The target is a DUF1904 domain-containing protein. Its binding site is a helical surface where acidic and basic side chains surround a more hydrophobic patch.

Target sequence: MPHIVFRGITTEQLKHISKPLVEELAEICECGTDNFTLELPSSTFVFNGEEIEAFPLIEVKWFERGQEIRNRFAKAITTYVMDFGLPEVEVVFTVFTESAYYINGKHCAS

Starting antibody Fv: VH: EVQLLESGGGLVQPGGSLRLSCAASGFTFSLSVMAWVRQAPGKGLEWVSRILPSGVVAHYADSVKGRFTISRDNSKNTLYLQMNSLRAEDTAVYYCAGYEYSSDSYSSGPSSTGDEHWGQGTLVTVSS VL: DIQMTQSPSSLSASVGDRVTITCRASQSISSYLAWYQQKPGKAPKLLIYKASSLQTGVPSRFSGSGSGTEFSLTISGLQPDDFATYYCQQDYSHPFTFGQGTKVEIK

In silico complex, binder last:
């Protein structure tokens, strides 16, 4: 169940790439596209006491699939986002623990 | 106006190498699935390879696995096919094709889009 | 690999005839099937996608049907412009195989 959080791009940019991006990521994972959630939160970036322009920062929250699949995910996401003319794109991964992930009050480890 | 223009075909000896190019315009190349399809003289169509928009995912027919490499350069709107260890049975017209994903369904193939573009083809002849 | 078998391999018909070409898959491909028309010296042209959906700009005399393993392309009221070779292709799973083709000749 990859959950992908985008920062530093617009809603229209995310909508524009969302279908081809999810299709390609699903092929990398060998799973269905209905396993993916894309989120674009409102965010304010602050550096040295000032508000700064947001830069593309994409967080992938998932159950671990190994370094090879992670590399392919990161490359795919980076390619789609850099196509907007952005000079730098950061992708970071956060791994779920099954016993810490709950659906309707029941964790995924049981 | 959509255009797909193949180039790089020609005569080559068995065991040789050749690189095909396909220059694309008139559609969003960077969000399109691209493919190569070939047709031997007097024969039917044979799917060869496809590559997804980021270039991370590629697939090949068994007949070309390990010898052919599909790639793309989205900054130049160009699709490539590197063909190594060529054999007589690789003699064909090679077509470049492409499509964008349809909003109507989730699919990895052309039948899901309803909007598909083809080039004119480039002839590859593998002969002694 | 999924094998696609077309029949007949060729046919002759008169202008105005109704012709049907069939395509059989070696396993279920749901509705992931396309039909192409190819004229000599030209690239293939998509006619039908998702087994039954007509591509924009294709005359309504072309229709597709079927699901699972059995599919057909029907031309109702054959025209001189329909002289061509027709191919089916599955895109359910790679490699996305083509049928061997059906040549339609006008008497």
């Amino acid at each position: 169940m990859p959950h992908i959080v985008f920062r530093g791009i617009t809603t229209e940019q995310l909508k524009h790439i969302s279908k081809p991006l999810v299709e390609e990521l699903a092929e990398i994972c060998e799973c269905g596209t209905d396993n993916f959630t894309l989120e674009l939160p409102s965010s304010t970036f602050v550096f040295n006491g000032e508000e700064i322009e947001a830069f593309p920062l994409i967080e992938v929250k998932w159950f671990e699939r190994g370094q090879e699949i992670r590399n392919r995910f990161a490359k795919a996401i980076t390619t789609y986002v850099m196509d907007f003319g952005l000079p730098e794109v950061e992708v970071v991964f956060t791994v779920f623990t099954e016993s810490a992930y709950y659906i309707n009050g029941k964790h995924c480890a049981s | 106006e959509v255009q797909l223009l193949e180039s790089g075909g020609g005569l080559v000896q068995p065991g040789g190498s050749l690189r095909l190019s396909c220059a694309a315009s008139g559609f969003t190349f960077s969000l399109s699935v691209m493919a190569w399809v070939r047709q031997a003289p007097g024969k039917g169509l044979e799917w060869v390879s496809r590559i997804l928009p980021s270039g991370v995912v590629a697939h090949y027919a068994d007949s070309v696995k390990g010898r052919f490499t599909i790639s793309r350069d989205n900054s130049k709107n160009t699709l490539y096919l590197q063909m190594n260890s060529l054999r007589a049975e690789d003699t064909a017209v090679y077509y470049c094709a492409g499509y964008e994903y349809s909003s109507d369904s989730y699919s990895s193939g052309p039948s899901s889009t309803g909007d598909e573009h083809w080039g004119q083809g480039t002839l590859v002849t593998v002969s002694s | 690999d999924i094998q696609m078998t077309q029949s007949p391999s060729s046919l002759s018909a008169s202008v105005g005839d109704r012709v049907t070409i069939t395509c059989r898959a070696s396993q279920s491909i749901s509705s992931y099937l396309a039909w192409y028309q190819q004229k000599p010296g030209k690239a293939p042209k998509l006619l039908i996608y998702k087994a039954s959906s007509l591509q924009t700009g294709v005359p309504s005399r072309f229709s597709g049907s079927g699901s699972g393993t059995e599919f057909s392309l029907t031309i109702s009221g054959l025209q001189p412009d329909d002289f061509a070779t027709y191919y089916c292709q599955q895109d359910y799973s790679h490699p996305f195989t083509f049928g061997q083709g059906t040549k339609v000749e006008i008497k």

Antibody residues carry the prefix H: (heavy) or L: (light), and target residues carry none. Numbering runs sequentially along each chain rather than following an antibody scheme. Every structure here, and every effect on binding, is a computational estimate rather than a measurement.

The heavy chain makes the starting contacts. CDR-H1 meets His16, Tyr80 and Asp83; CDR-H2 covers Glu24, Glu27, Ile28 and the helical face from Arg72 to Tyr80; and CDR-H3 reaches Lys19, Pro20 and Glu23. Each variant is made from, and compared with, the best design so far, called the incumbent.

Problem: Does H:Pro53Arg, in CDR-H2, weaken binding?

Solution: Yes, predicted binding falls sharply. The proline rests against Tyr80, whereas the arginine variant cannot be placed reliably on the target. A long, charged side chain may be a poor substitute for a compact ring that both restrains the loop and lies against an aromatic surface.

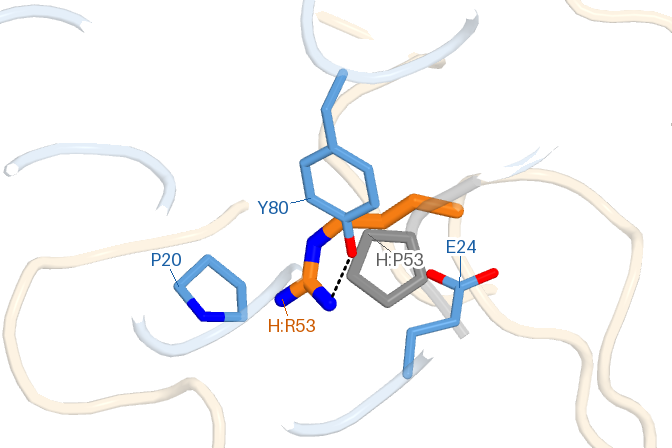
H:Pro53Arg is shown with the old side chain in gray, the new one in orange, and target residues Pro20, Glu24 and Tyr80 in blue. Here and below, any dashes link polar atoms that lie close in one sampled model; a bond that most other predictions lack is treated as absent in the text.

Problem: Does the CDR-H3 variant H:Tyr101Trp retain less affinity for the target than the incumbent?

Solution: Yes, it is predicted to retain far less. The tyrosine lies against Pro20 and Glu23, and with tryptophan no dependable binding mode emerges. Aromatic character alone seems insufficient, perhaps because the double ring is too broad for this spot.

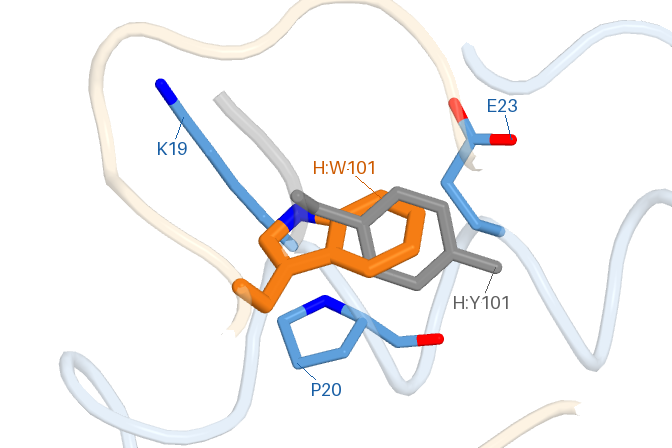
H:Tyr101Trp is shown beside Lys19, Pro20 and Glu23.

Problem: Is H:Ser54Met, in CDR-H2, harmful or helpful to the complex?

Solution: Very harmful, according to the prediction. The serine forms both backbone and side-chain hydrogen bonds with Glu24 while nestling against Ala76, Thr79 and Tyr80. Methionine lacks the hydroxyl and probably needs more room than these neighbors allow. The variant's position on the target is uncertain.

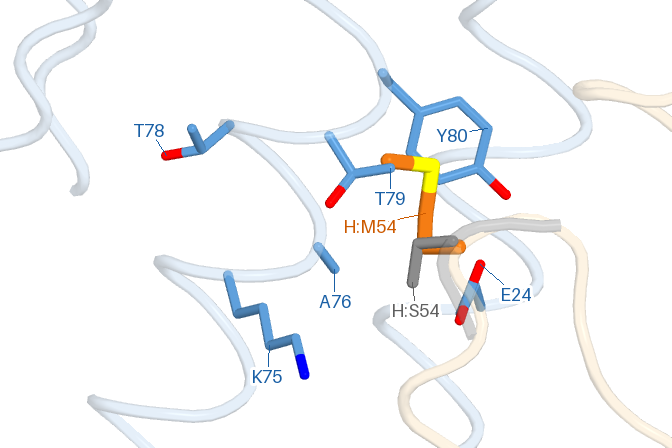
H:Ser54Met is superimposed among target residues including Glu24, Ala76, Thr79 and Tyr80.

Problem: Does H:Val56Lys, further along CDR-H2, weaken binding?

Solution: Yes, modelled binding is much weaker. The valine sits among Ile28, Arg72, Lys75 and Ala76 and has a backbone hydrogen bond to Glu24. Lysine yields no trustworthy arrangement of the complex. Its length may be awkward here, and its positive charge would plausibly be repelled by Arg72 and Lys75.

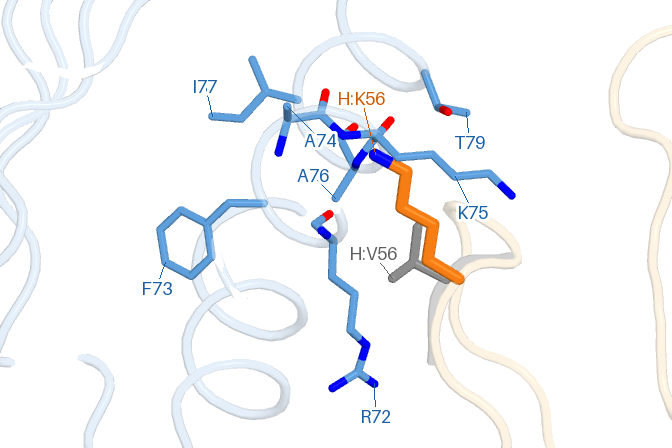
H:Val56Lys is superimposed near target residues including Arg72, Lys75 and Ala76.

Problem: Does the CDR-H3 variant H:Tyr106Gln retain less affinity than the incumbent?

Solution: No, it is predicted to hold more, and it becomes the incumbent. The tyrosine leans on Lys19, while the glutamine makes no lasting contact with the target, so direct contacts do not explain the gain. A smaller polar residue might let the loop settle more comfortably.

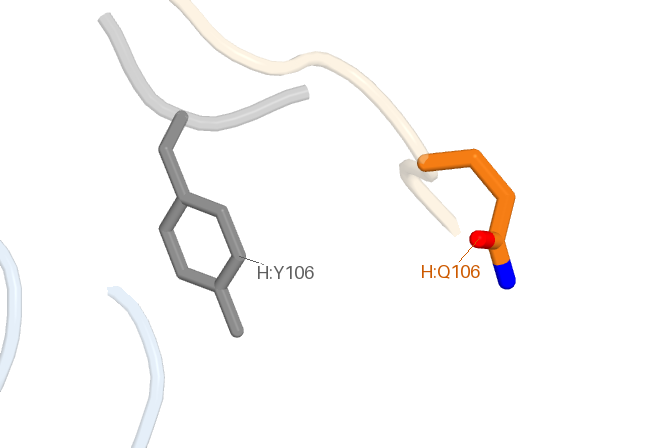
The old and new side chains of H:Tyr106Gln are superimposed, with no target residue near enough to draw.

Problem: Is the neighboring mutation H:Ser105Pro harmful or helpful to the complex?

Solution: Helpful in the model, so it is carried forward with H:Tyr106Gln. The serine, which has a backbone hydrogen bond to Lys19 in the starting design, only grazes that residue in the incumbent. Proline has no persistent target contact. Any benefit is therefore likely to be indirect, possibly because its ring restricts the backbone and steadies CDR-H3.

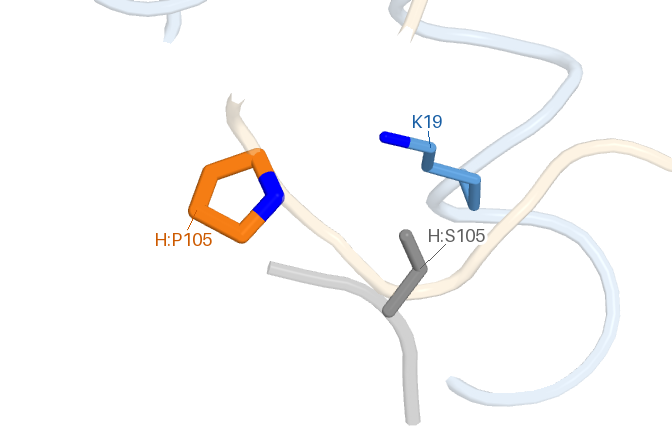
H:Ser105Pro is superimposed near Lys19.

Problem: Does H:Tyr101Ile weaken binding?

Solution: Yes, the computed loss is large. In the incumbent, this tyrosine touches Lys19 as well as Pro20 and Glu23. With isoleucine, the antibody finds no convincing placement. A short, branched side chain probably cannot span the surface that the flat ring covers, hydrophobic though it is.

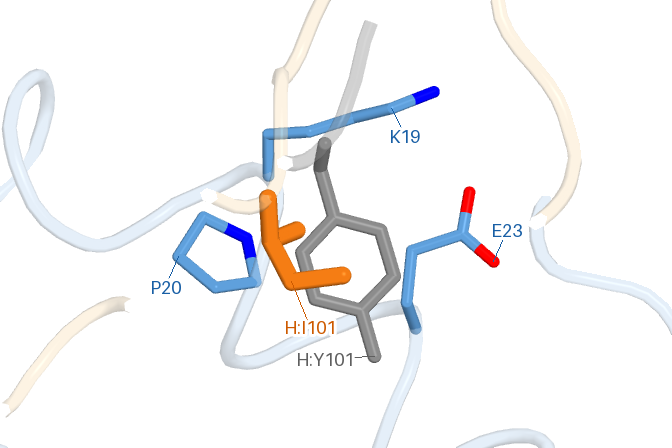
H:Tyr101Ile is superimposed beside Lys19, Pro20 and Glu23.

Problem: Does the CDR-H1 variant H:Ser30Ala retain less affinity than the incumbent?

Solution: Yes, its expected affinity is far lower. The serine hydrogen-bonds to Asp83, which alanine merely brushes. Because the mutation removes only a hydroxyl, it suggests that this one bond to the carboxylate matters a great deal.

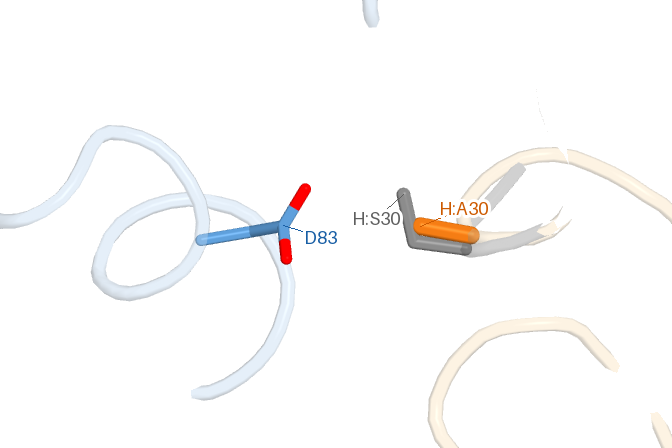
H:Ser30Ala is shown next to Asp83.

Problem: Is H:Leu52Phe, in CDR-H2, harmful or helpful to the complex?

Solution: Helpful, by prediction, and it joins the two CDR-H3 mutations in the incumbent. Leucine lies against Glu24 and Glu27; phenylalanine keeps both contacts and extends to Glu23. Nearby, H:Val57 gains a backbone hydrogen bond to Glu24. Glutamates have nonpolar methylene groups beneath their charged tips, and a flat ring may cover these more fully.

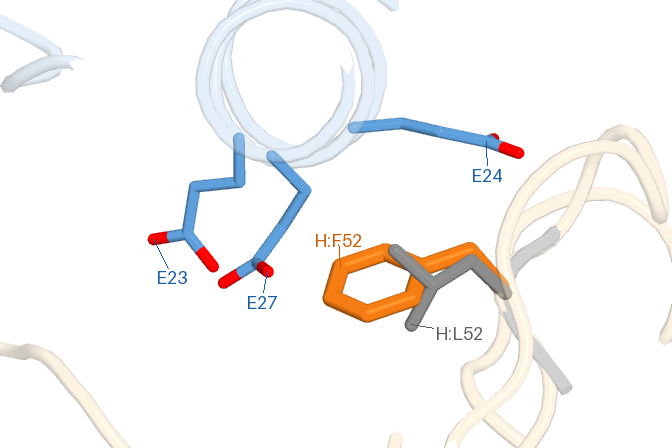
H:Leu52Phe is shown with Glu23, Glu24 and Glu27.

Problem: Does H:Ser54Tyr weaken binding?

Solution: Yes, it is predicted to weaken it severely. The serine's hydrogen bonds to Glu24 and close fit against Ala76, Thr79 and Tyr80 give way to a poorly defined complex. Tyrosine has a hydroxyl too, but holds it much farther from the backbone. Together with the methionine result, this suggests there is little room at this position.

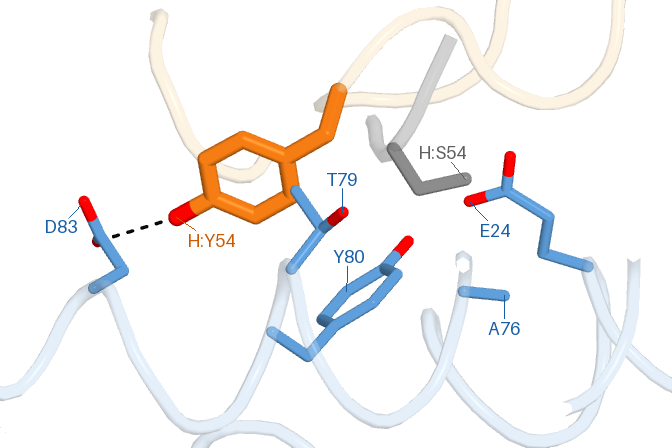
H:Ser54Tyr is shown among Glu24, Ala76, Thr79, Tyr80 and Asp83.

Problem: Does the H:Tyr101Arg variant retain less affinity than the incumbent?

Solution: Yes, it retains less in the model. Arginine exchanges the ring's packing against Lys19, Pro20 and Glu23 for a salt bridge to Glu23, but also brings positive charge close to Lys19. Both H:Ser102 and H:Asp104 lose their backbone hydrogen bonds to that lysine. These costs apparently outweigh the new ion pair.

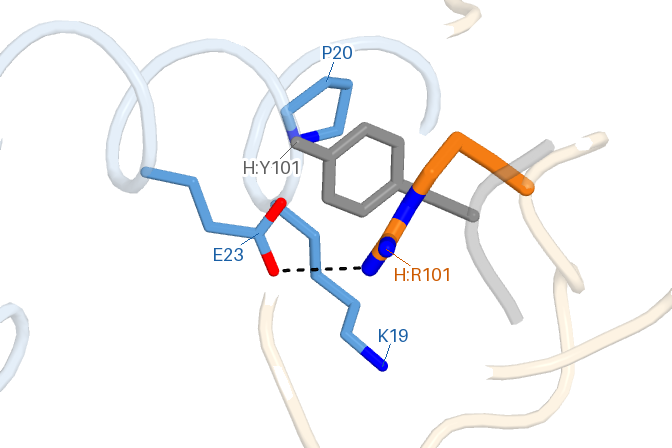
H:Tyr101Arg is shown with Lys19, Pro20 and Glu23.

Problem: Is H:Leu31Ser, in CDR-H1, harmful or helpful to the complex?

Solution: Harmful, by a wide computed margin. The incumbent's leucine fits against His16, Ile17, Pro20 and Tyr80, whereas serine only skims His16 and Pro20. The small polar side chain presumably leaves this largely hydrophobic patch poorly covered.

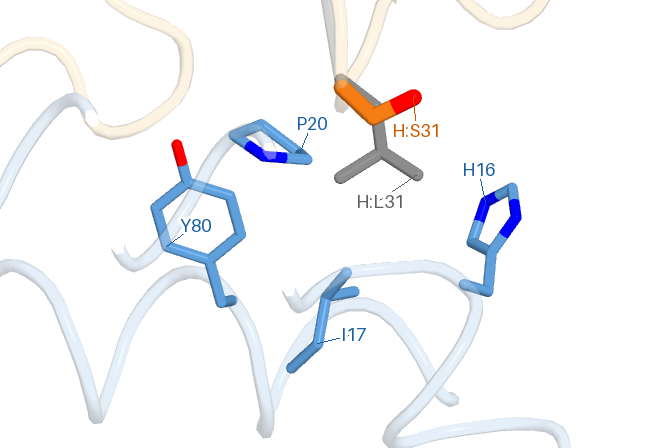
H:Leu31Ser is shown with His16, Ile17, Pro20 and Tyr80.

Problem: Does H:Phe52His weaken binding?

Solution: Yes, predicted binding drops steeply. Histidine still meets Glu24 and Glu27, but the Glu23 contact disappears and the antibody shifts on the target. Its smaller, more polar ring may be less able to supply the packing that phenylalanine offers, even among acidic neighbors.

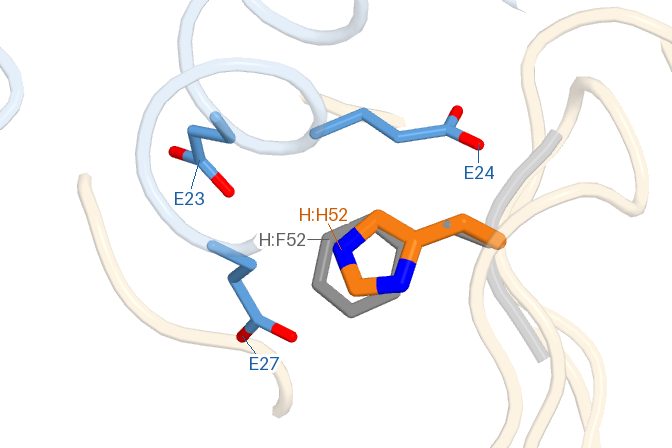
H:Phe52His is shown beside Glu23, Glu24 and Glu27.

Problem: Does the H:Phe52Trp variant retain less affinity than the incumbent?

Solution: Yes, its computed affinity is lower. Tryptophan keeps the contacts with Glu24 and Glu27 but misses Glu23. Glu27 also loses its salt bridge with H:Arg50 and its hydrogen bond with H:His59. The larger ring seems to disturb the polar contacts around it.

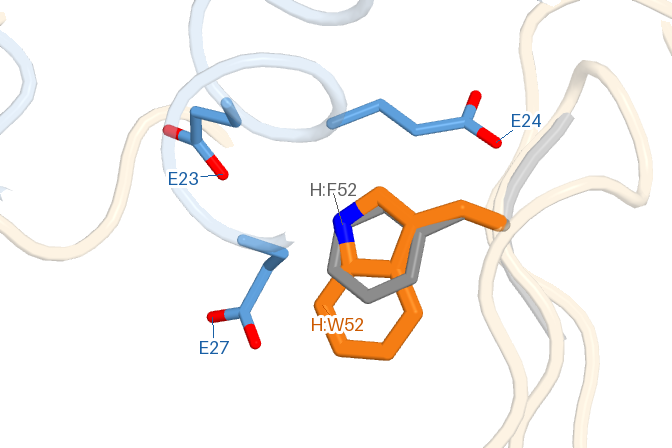
H:Phe52Trp is shown near Glu23, Glu24 and Glu27.

Problem: Is H:Pro53Glu harmful or helpful to the complex?

Solution: It is predicted to be very harmful. Glutamate preserves the proline's packing against Tyr80 and adds a hydrogen bond to it, a contact with Pro20 and a backbone hydrogen bond to Glu24. However, its negative charge sits close to Glu24. Elsewhere, H:Leu31 loses touch with Ile17, H:Arg50 loses its salt bridge to Glu27, and H:Ser102 loses its backbone hydrogen bond to Lys19. Repulsion may contribute, but since arginine also fares badly here, the proline's shape and rigidity probably matter in themselves.

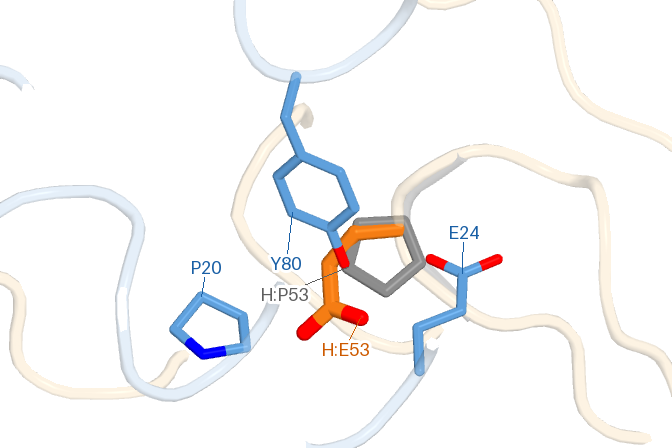
H:Pro53Glu is shown with Pro20, Glu24 and Tyr80.

The best design overall is H:Leu52Phe/H:Ser105Pro/H:Tyr106Gln. It is predicted to bind far better than the starting antibody, and its interface is modelled with confidence.

Final sequences: VH: EVQLLESGGGLVQPGGSLRLSCAASGFTFSLSVMAWVRQAPGKGLEWVSRIFPSGVVAHYADSVKGRFTISRDNSKNTLYLQMNSLRAEDTAVYYCAGYEYSSDPQSSGPSSTGDEHWGQGTLVTVSS VL: DIQMTQSPSSLSASVGDRVTITCRASQSISSYLAWYQQKPGKAPKLLIYKASSLQTGVPSRFSGSGSGTEFSLTISGLQPDDFATYYCQQDYSHPFTFGQGTKVEIK

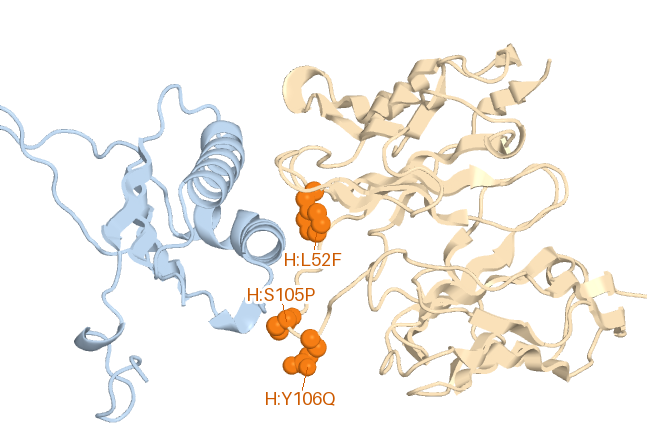
The whole final complex is shown with the target in pale blue, the antibody in pale orange, and the side chains of H:Leu52Phe/H:Ser105Pro/H:Tyr106Gln as orange spheres.

For this target, the predictions favor a closely fitted CDR-H2: a compact proline at H:53 against Tyr80, a small hydrogen-bonding serine at H:54 facing Glu24, and a modest hydrophobic valine at H:56. At H:52, phenylalanine covers Glu23, Glu24 and Glu27 and does better than leucine, histidine or tryptophan. H:Arg50 and H:His59 supply polar partners for Glu27, and H:Val57 adds packing and a backbone hydrogen bond to Glu24, although none of these three is tested by mutation.

In CDR-H1, the predictions favor a hydroxyl at H:30 for Asp83 and a substantial hydrophobic side chain at H:31. In CDR-H3, they favor tyrosine at H:101 and backbone hydrogen bonds to Lys19 from H:Ser102, H:Asp104 and H:Ser107. Proline at H:105 and glutamine at H:106 are preferred even without steady target contact.

The changes to avoid are extra bulk at H:54, charged replacements at H:53, H:56 or H:101, and trimming the contacting side chains of CDR-H1. A new salt bridge or hydrogen bond appears to be a poor trade when it places like charges together and costs contacts elsewhere in the interface.